# Antibody variants against the SATB2 CMP domain

The target was the CMP domain of human DNA-binding protein SATB2: GLMIPVFCVVEQLDGSLEYDNREEHAEFVLVRKDVLFSQLVETALLALGYSHSSAAQAQGIIKLGRWNPLPLSYVTDAPDATVADMLQDVYHVVTLKIQLQS

The starting antibody Fv, each chain numbered sequentially, was: VH: EVQLVESGGGLVKPGGSLRLSCAASGFTIRYKFMHWVRQTPEKRLEWVATILARPKAIYFPDSVKGRFTISRDNAKNSLYLQMNSLRAEDTAVYYCARISLLKSPENVDERYVWGQGTTVTVSS VL: DIVMTQTPLSLSVTPGQPASISCKSSQRPEDDRDDTLFNWYLQKPGQSPQLLIYYVSNRASGVPDRFSGSGSGTDFTLKISRVEAEDVGVYYCMQVVQLPLTFGGGTKVEIK

Folding the sequences together gives this model.
């Protein structure tokens, strides 16, 4: 199809004393294959019902299985790469961890 | 046809350096998880390096970290392994590979590809 | 590191008879969503490794149905229901759930 399922975990830091930062929302999001990789976080948050302002300001981390997490900013050498380009080998094991700005 | 072809192996003394090349055809290596895996004379398989993106999405085991570097040239559709400070324990057949993590890959043949290997021998 | 231990080290099989290979991992090769990232490879004589089974039990393209993978937790098994001459080679298990990526020590299968 035209879509890739991306497992998304959205965390919101609200001043809680919980240092583990509970998962606030974890859900598969269908993302079009032709979405730019740079727009992945915003696209996912909008699909999950978050506001445009929250979606535009959020930061993301990719976790592959139990591999060391990789900030999305580390994948900057391909500014015109699509979500399909970047995730084509790994999307089944990707967790996109999204940190909402407070 | 999907193919990976390694080259650059040879005989080198301990402490020496070699640069291995891996030419891909039938698919583009840009954006792919590309790996180096070596097979020792005892036929054990050992992971050596993975590249997703430069400069910070590159991974090595402790045994080669600091001695080996991995890179690719998208224009030449080629993967490279620079090996420095070589030791006898580095003697192996070196394979380049694409190893996908997909649960249900549609094109398994393209996503799990190994080259034929290039032999590196480190001895006095 | 996840250590992968294969048994037996070698196996000599009469053609048409079954074969069974065990791989035990030092930790469960499971990600946070309980997917088991565990594969089997076959290296035929003179060839590079080729994928046989992925995600414990799924056969790769073109792999005959006489090959089956199973297992859970830390214990995994590859079975060949009827060994044929083309099945000769060294079989390796592999986990890809975490770094470093690790392989079993190999099981050599021969026809007697």

All structures and binding changes were predicted by a computational model, not measured.

## Heavy Ser54, heavy Ser102 and light Asn35

The first variant put serine in place of heavy Arg54 and Leu102, and asparagine in place of light Asp35. Leu102 had packed along target residues 88–92, while the others only grazed the target.

The modelled interface improved, and all three replacements were kept. Ser54 hydrogen-bonded to the target backbone at Tyr74 and Val75, as did Asn35 at His92, while Ser102 retained a backbone bond to Asp89. The added bonds may explain the shared gain.

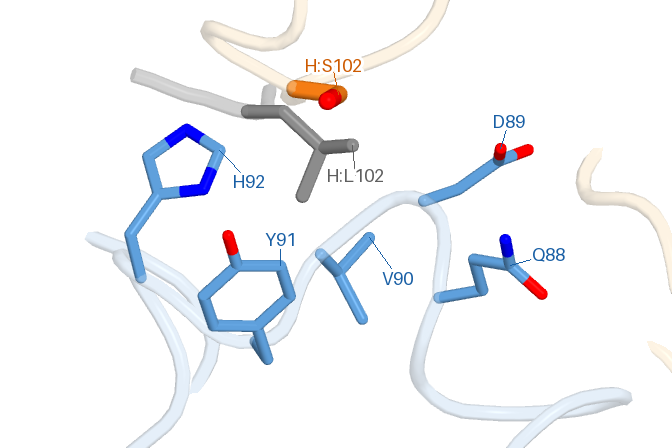
Serine (orange) in place of heavy Leu102 (gray), beside target residues Gln88 to His92 (blue). Here and below, any dashes link polar atoms that lie close in one sampled model; only those that persist from model to model count as bonds in the text.

## Heavy His30 and light Thr30

Histidine went in place of heavy Arg30, which had formed a salt bridge with target Asp80, and threonine in place of light Glu30, which had brushed target Arg66.

Predicted binding hardly moved. His30 made no lasting contact, so the bridge seemed dispensable.

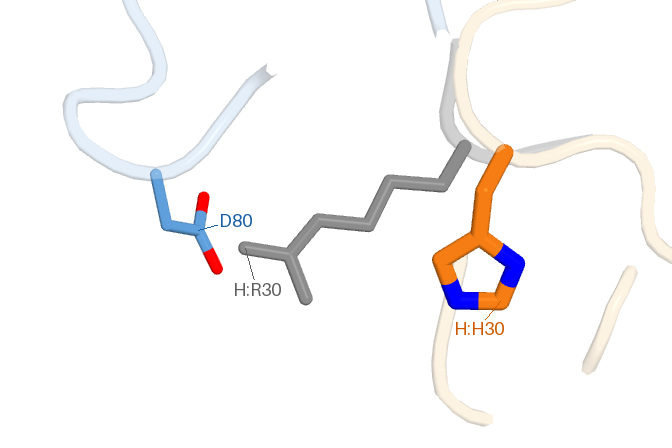
Histidine in place of heavy Arg30, with target Asp80.

## Heavy Lys31, heavy Leu59 and light Trp97

This variant had lysine in place of heavy Tyr31, leucine in place of heavy Tyr59 and tryptophan in place of light Val97. On the target, Tyr31 had hydrogen-bonded to Asp80 and covered Ala81, Asp85 and Met86; Tyr59 had grazed Leu70, and Val97 had contacted Arg66.

The modelled interface deteriorated sharply. Lys31 formed salt bridges with both target aspartates, but these perhaps compensated poorly for lost aromatic packing. The other replacements could also have contributed.

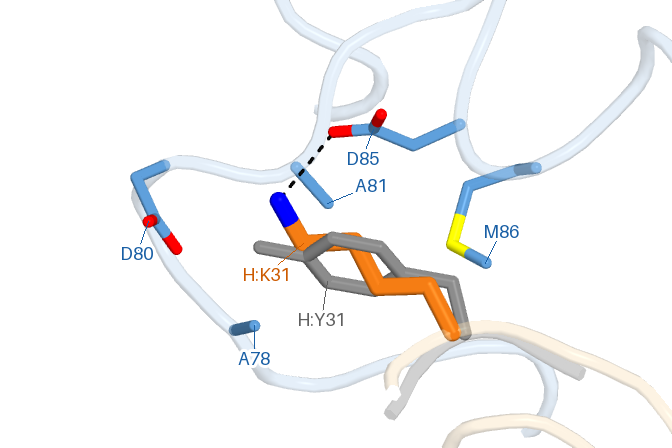
Lysine in place of heavy Tyr31, with target Asp80, Asp85 and Met86.

## Heavy Ser103 and light Lys33

Serine stood in place of heavy Lys103, a partner of target His92, and lysine in place of light Arg33, which had reached target Phe7, Phe28 and the backbone of His92 and Val94.

By the score, this matched the best design so far. New hydrogen bonds, from Ser103 to target His92 and Lys33 to target Thr95, possibly offset those lost.

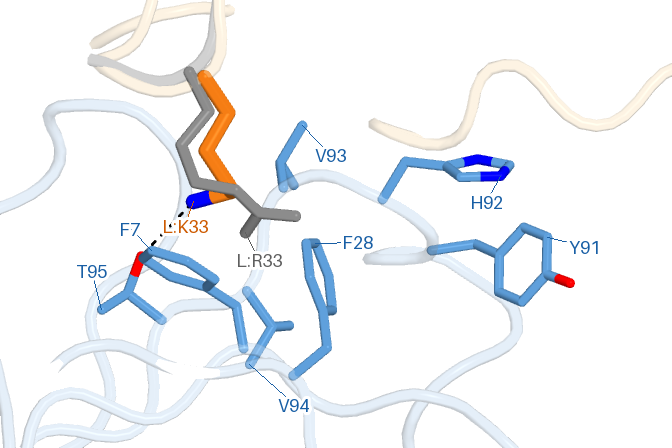
Lysine in place of light Arg33, with target Phe7, Phe28 and Thr95.

## Heavy Arg31, Val59 and His102

The heavy chain received arginine in place of Tyr31, valine in place of Tyr59 and histidine in place of Ser102. The originals had met the target around Met86, Leu70 and Asp89, respectively.

Together they were predicted to weaken binding. Arg31 paired with target Asp80 and Asp85, but Val59 found no steady partner and His102 lacked the backbone bond to target Asp89. Again, extra salt bridges apparently could not cover the losses.

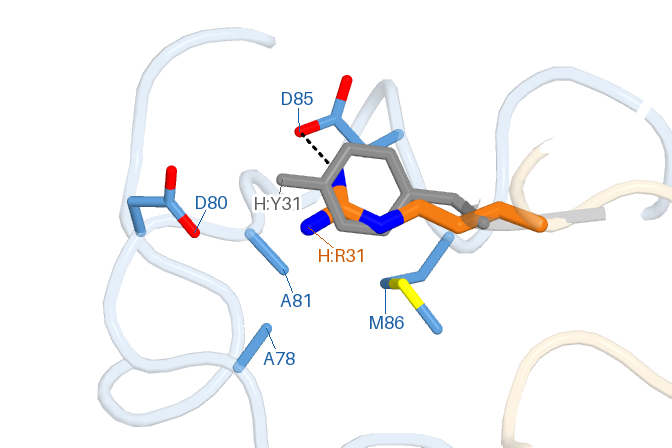
Arginine in place of heavy Tyr31, with target Asp80, Asp85 and Met86.

## Heavy Ser103, light Lys33 and light Glu98

Serine in place of heavy Lys103 and lysine in place of light Arg33, both by target His92, returned with glutamate in place of light Gln98, which had hydrogen-bonded to target Arg66.

The prediction was essentially unchanged. Glu98 gained a salt bridge to that arginine while light Asp32 lost one to target Lys63, perhaps an even trade.

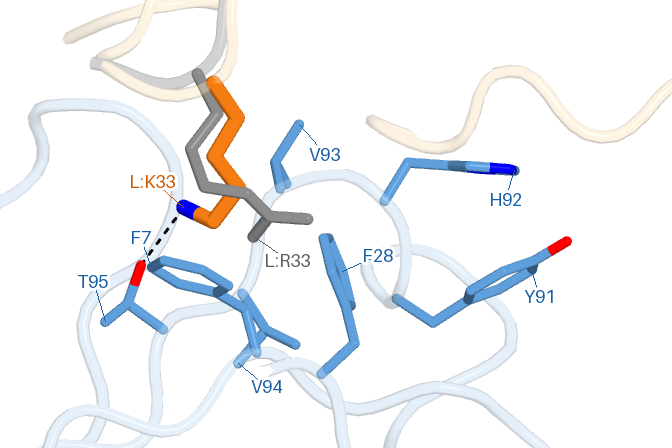
Lysine in place of light Arg33, with target Phe7, His92 and Thr95.

## Heavy Asn54 and light Glu98

Asparagine in place of heavy Ser54 accompanied glutamate in place of light Gln98. The serine had bonded to target Tyr74 and Val75, the glutamine to target Arg66.

The pair was inferior by the score. Asn54 hydrogen-bonded to the target backbone at Ser73 instead of Tyr74, Glu98 paired with target Arg66, and light Val96 lost its bond to target Trp67. These contacts did not single out a cause.

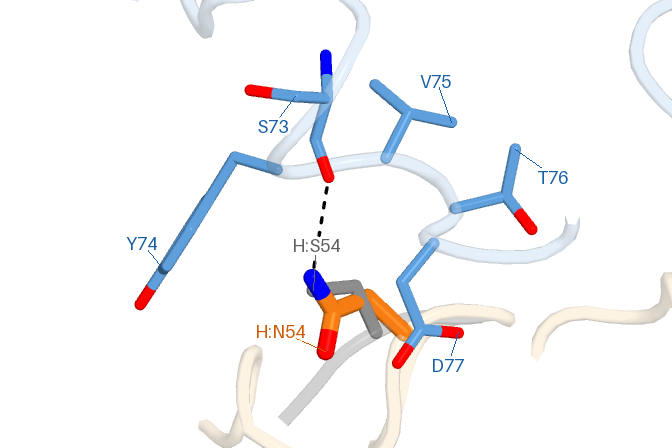
Asparagine in place of heavy Ser54, with target Ser73 to Asp77.

## Heavy Ile53, Asn98 and Tyr103

Here the heavy chain carried isoleucine in place of Ala53, asparagine in place of Arg98 and tyrosine in place of Lys103. Ala53 and Lys103 had made backbone bonds with target Val75 and His92, and Arg98 a salt bridge with target Asp89.

The combination was predicted to diminish binding. Ile53 and Tyr103 rested against target Met86 and His92, but all three polar links disappeared, the likely cost.

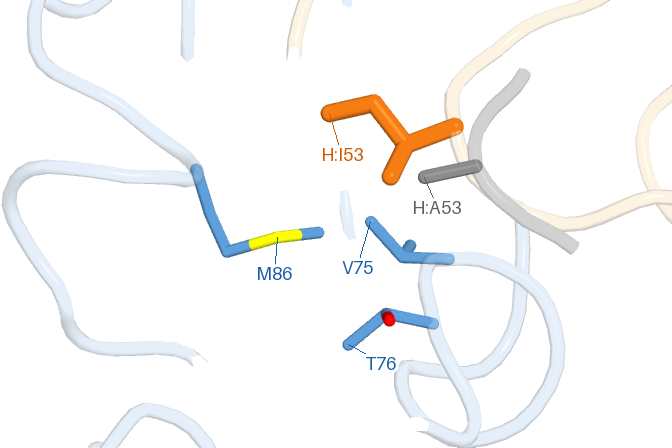
Isoleucine in place of heavy Ala53, with target Val75, Thr76 and Met86.

## Heavy Asp104 and light Phe101

Aspartate went in place of heavy Ser104 and phenylalanine in place of light Leu101, which had only skimmed target His92 and Trp67, respectively.

The modelled interface improved slightly, and both were carried forward. Asp104 remained peripheral, whereas Phe101 and heavy Leu52 now pressed against target Trp67. Better burial of that indole plausibly helped.

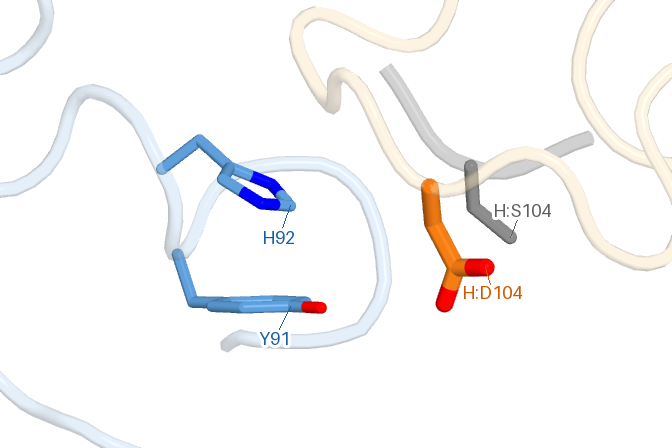
Aspartate in place of heavy Ser104, with target Tyr91 and His92.

## Heavy Asn54 and Phe101

Asparagine in place of heavy Ser54, beside target Tyr74, was paired with phenylalanine in place of heavy Leu101, which had covered target Val90 and Val93 and bonded to the Asp89 backbone.

The variant scored level with the best design so far. The phenylalanine preserved the leucine's contacts, suggesting room for a larger hydrophobic group, and Asn54 again reached target Ser73.

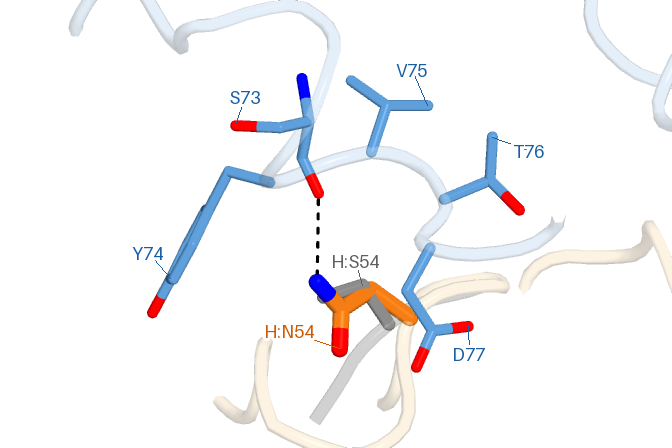
Asparagine in place of heavy Ser54, with target Ser73, Tyr74 and Val75.

## Heavy Asp101 and light His99

This variant put aspartate in place of heavy Leu101, over target Val90 and Val93, and histidine in place of light Leu99, against target Trp67.

Predicted binding weakened. His99 stayed on the tryptophan, but Asp101 lost target Val90 and the backbone bond to target Asp89. A carboxylate probably suited this hydrophobic patch poorly.

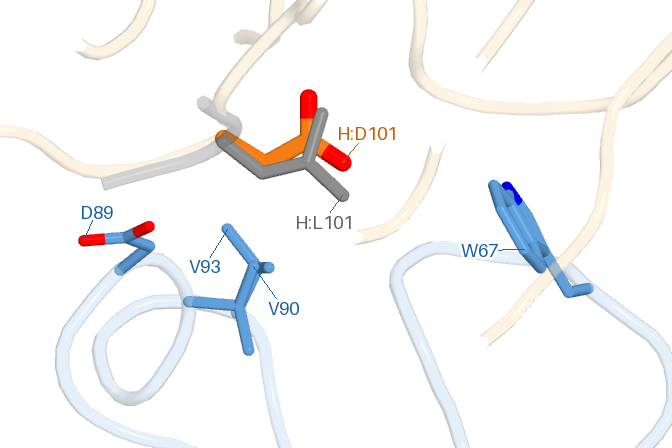
Aspartate in place of heavy Leu101, with target Asp89, Val90 and Val93.

## Heavy Met101 and Arg103

Next came methionine in place of heavy Leu101, on the same valines, and arginine in place of heavy Lys103, against target His92.

Slightly superior by the score, this became the best design so far. Arg103 reproduced the lysine's contacts, while Met101 kept the leucine's and added target Trp67. Its flexible reach may account for the gain.

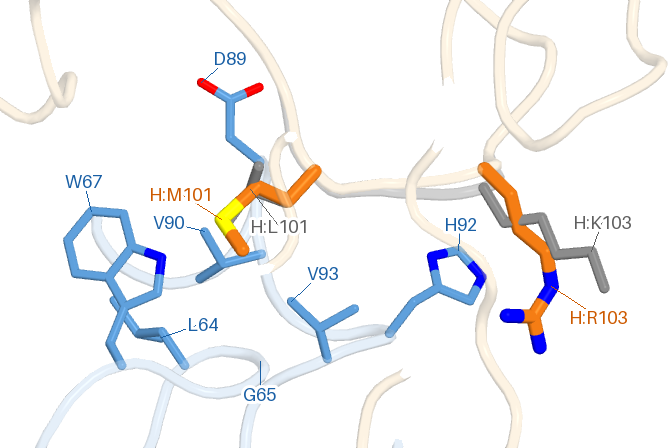
Methionine and arginine in place of heavy Leu101 and Lys103, with target Trp67, Val90, His92 and Val93.

## Heavy Leu101, Lys103 and His111

Leucine in place of heavy Met101 and lysine in place of heavy Arg103 reversed that step near target Trp67 and His92, alongside histidine in place of heavy Arg111, which had grazed target Asp89.

The score held roughly steady. Leu101 kept only target Val93, while His111 settled against target Asp89, possibly making up a small loss.

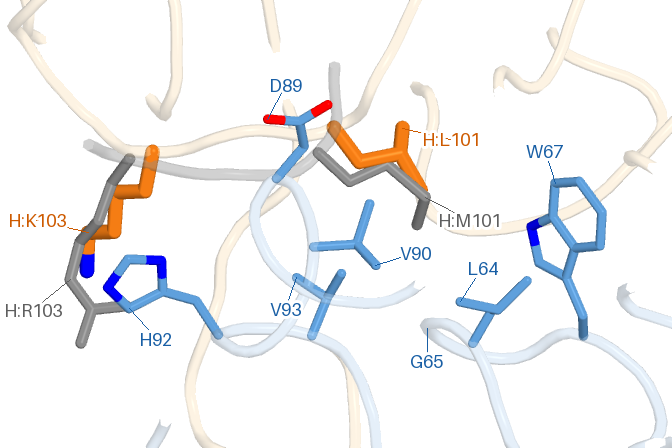
Leucine and lysine in place of heavy Met101 and Arg103, with target Trp67, His92 and Val93.

## Heavy Ile33 and light Arg98

Isoleucine stood in place of heavy Phe33, which had contacted target Leu64, Val75 and Val90, and arginine in place of light Gln98, a partner of target Arg66.

No appreciable change was predicted. Ile33 scarcely reached the target and Arg98 sat near a like charge, though a new salt bridge from light Asp32 to target Arg66 may have compensated.

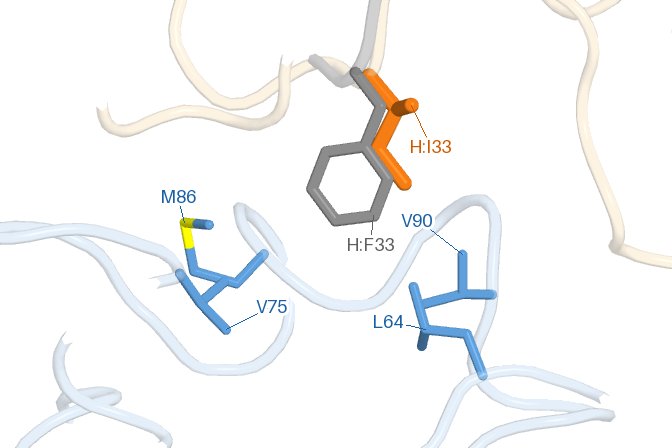
Isoleucine in place of heavy Phe33, with target Leu64, Val75 and Val90.

## The replacements carried forward

The best design overall combined heavy Ser54, Met101, Ser102, Arg103 and Asp104 with light Asn35 and Phe101. Its confidently predicted interface was far superior to the starting one by the score.

Its sequence was: VH: EVQLVESGGGLVKPGGSLRLSCAASGFTIRYKFMHWVRQTPEKRLEWVATILASPKAIYFPDSVKGRFTISRDNAKNSLYLQMNSLRAEDTAVYYCARISMSRDPENVDERYVWGQGTTVTVSS VL: DIVMTQTPLSLSVTPGQPASISCKSSQRPEDDRDNTLFNWYLQKPGQSPQLLIYYVSNRASGVPDRFSGSGSGTDFTLKISRVEAEDVGVYYCMQVVQLPFTFGGGTKVEIK

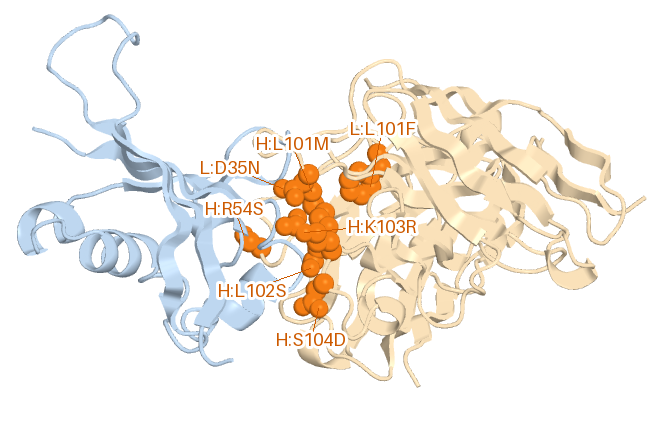
The final complex, with the target pale blue, the binder pale orange and replaced side chains as orange spheres.

The predictions favored hydrogen bonds to the target backbone from compact polar residues at heavy 54, heavy 102 and light 35. They also favored hydrophobic cover of target Trp67, Val90 and Val93, with methionine at heavy 101 and phenylalanine at light 101 each part of a slight gain. Heavy Tyr31, Ala53 and Arg98 seemed worth retaining.

They argued against aspartate at heavy 101 and lysine or arginine at heavy 31, and extra salt bridges brought no reliable benefit. Because replacements always came in groups, each of these preferences remained an inference.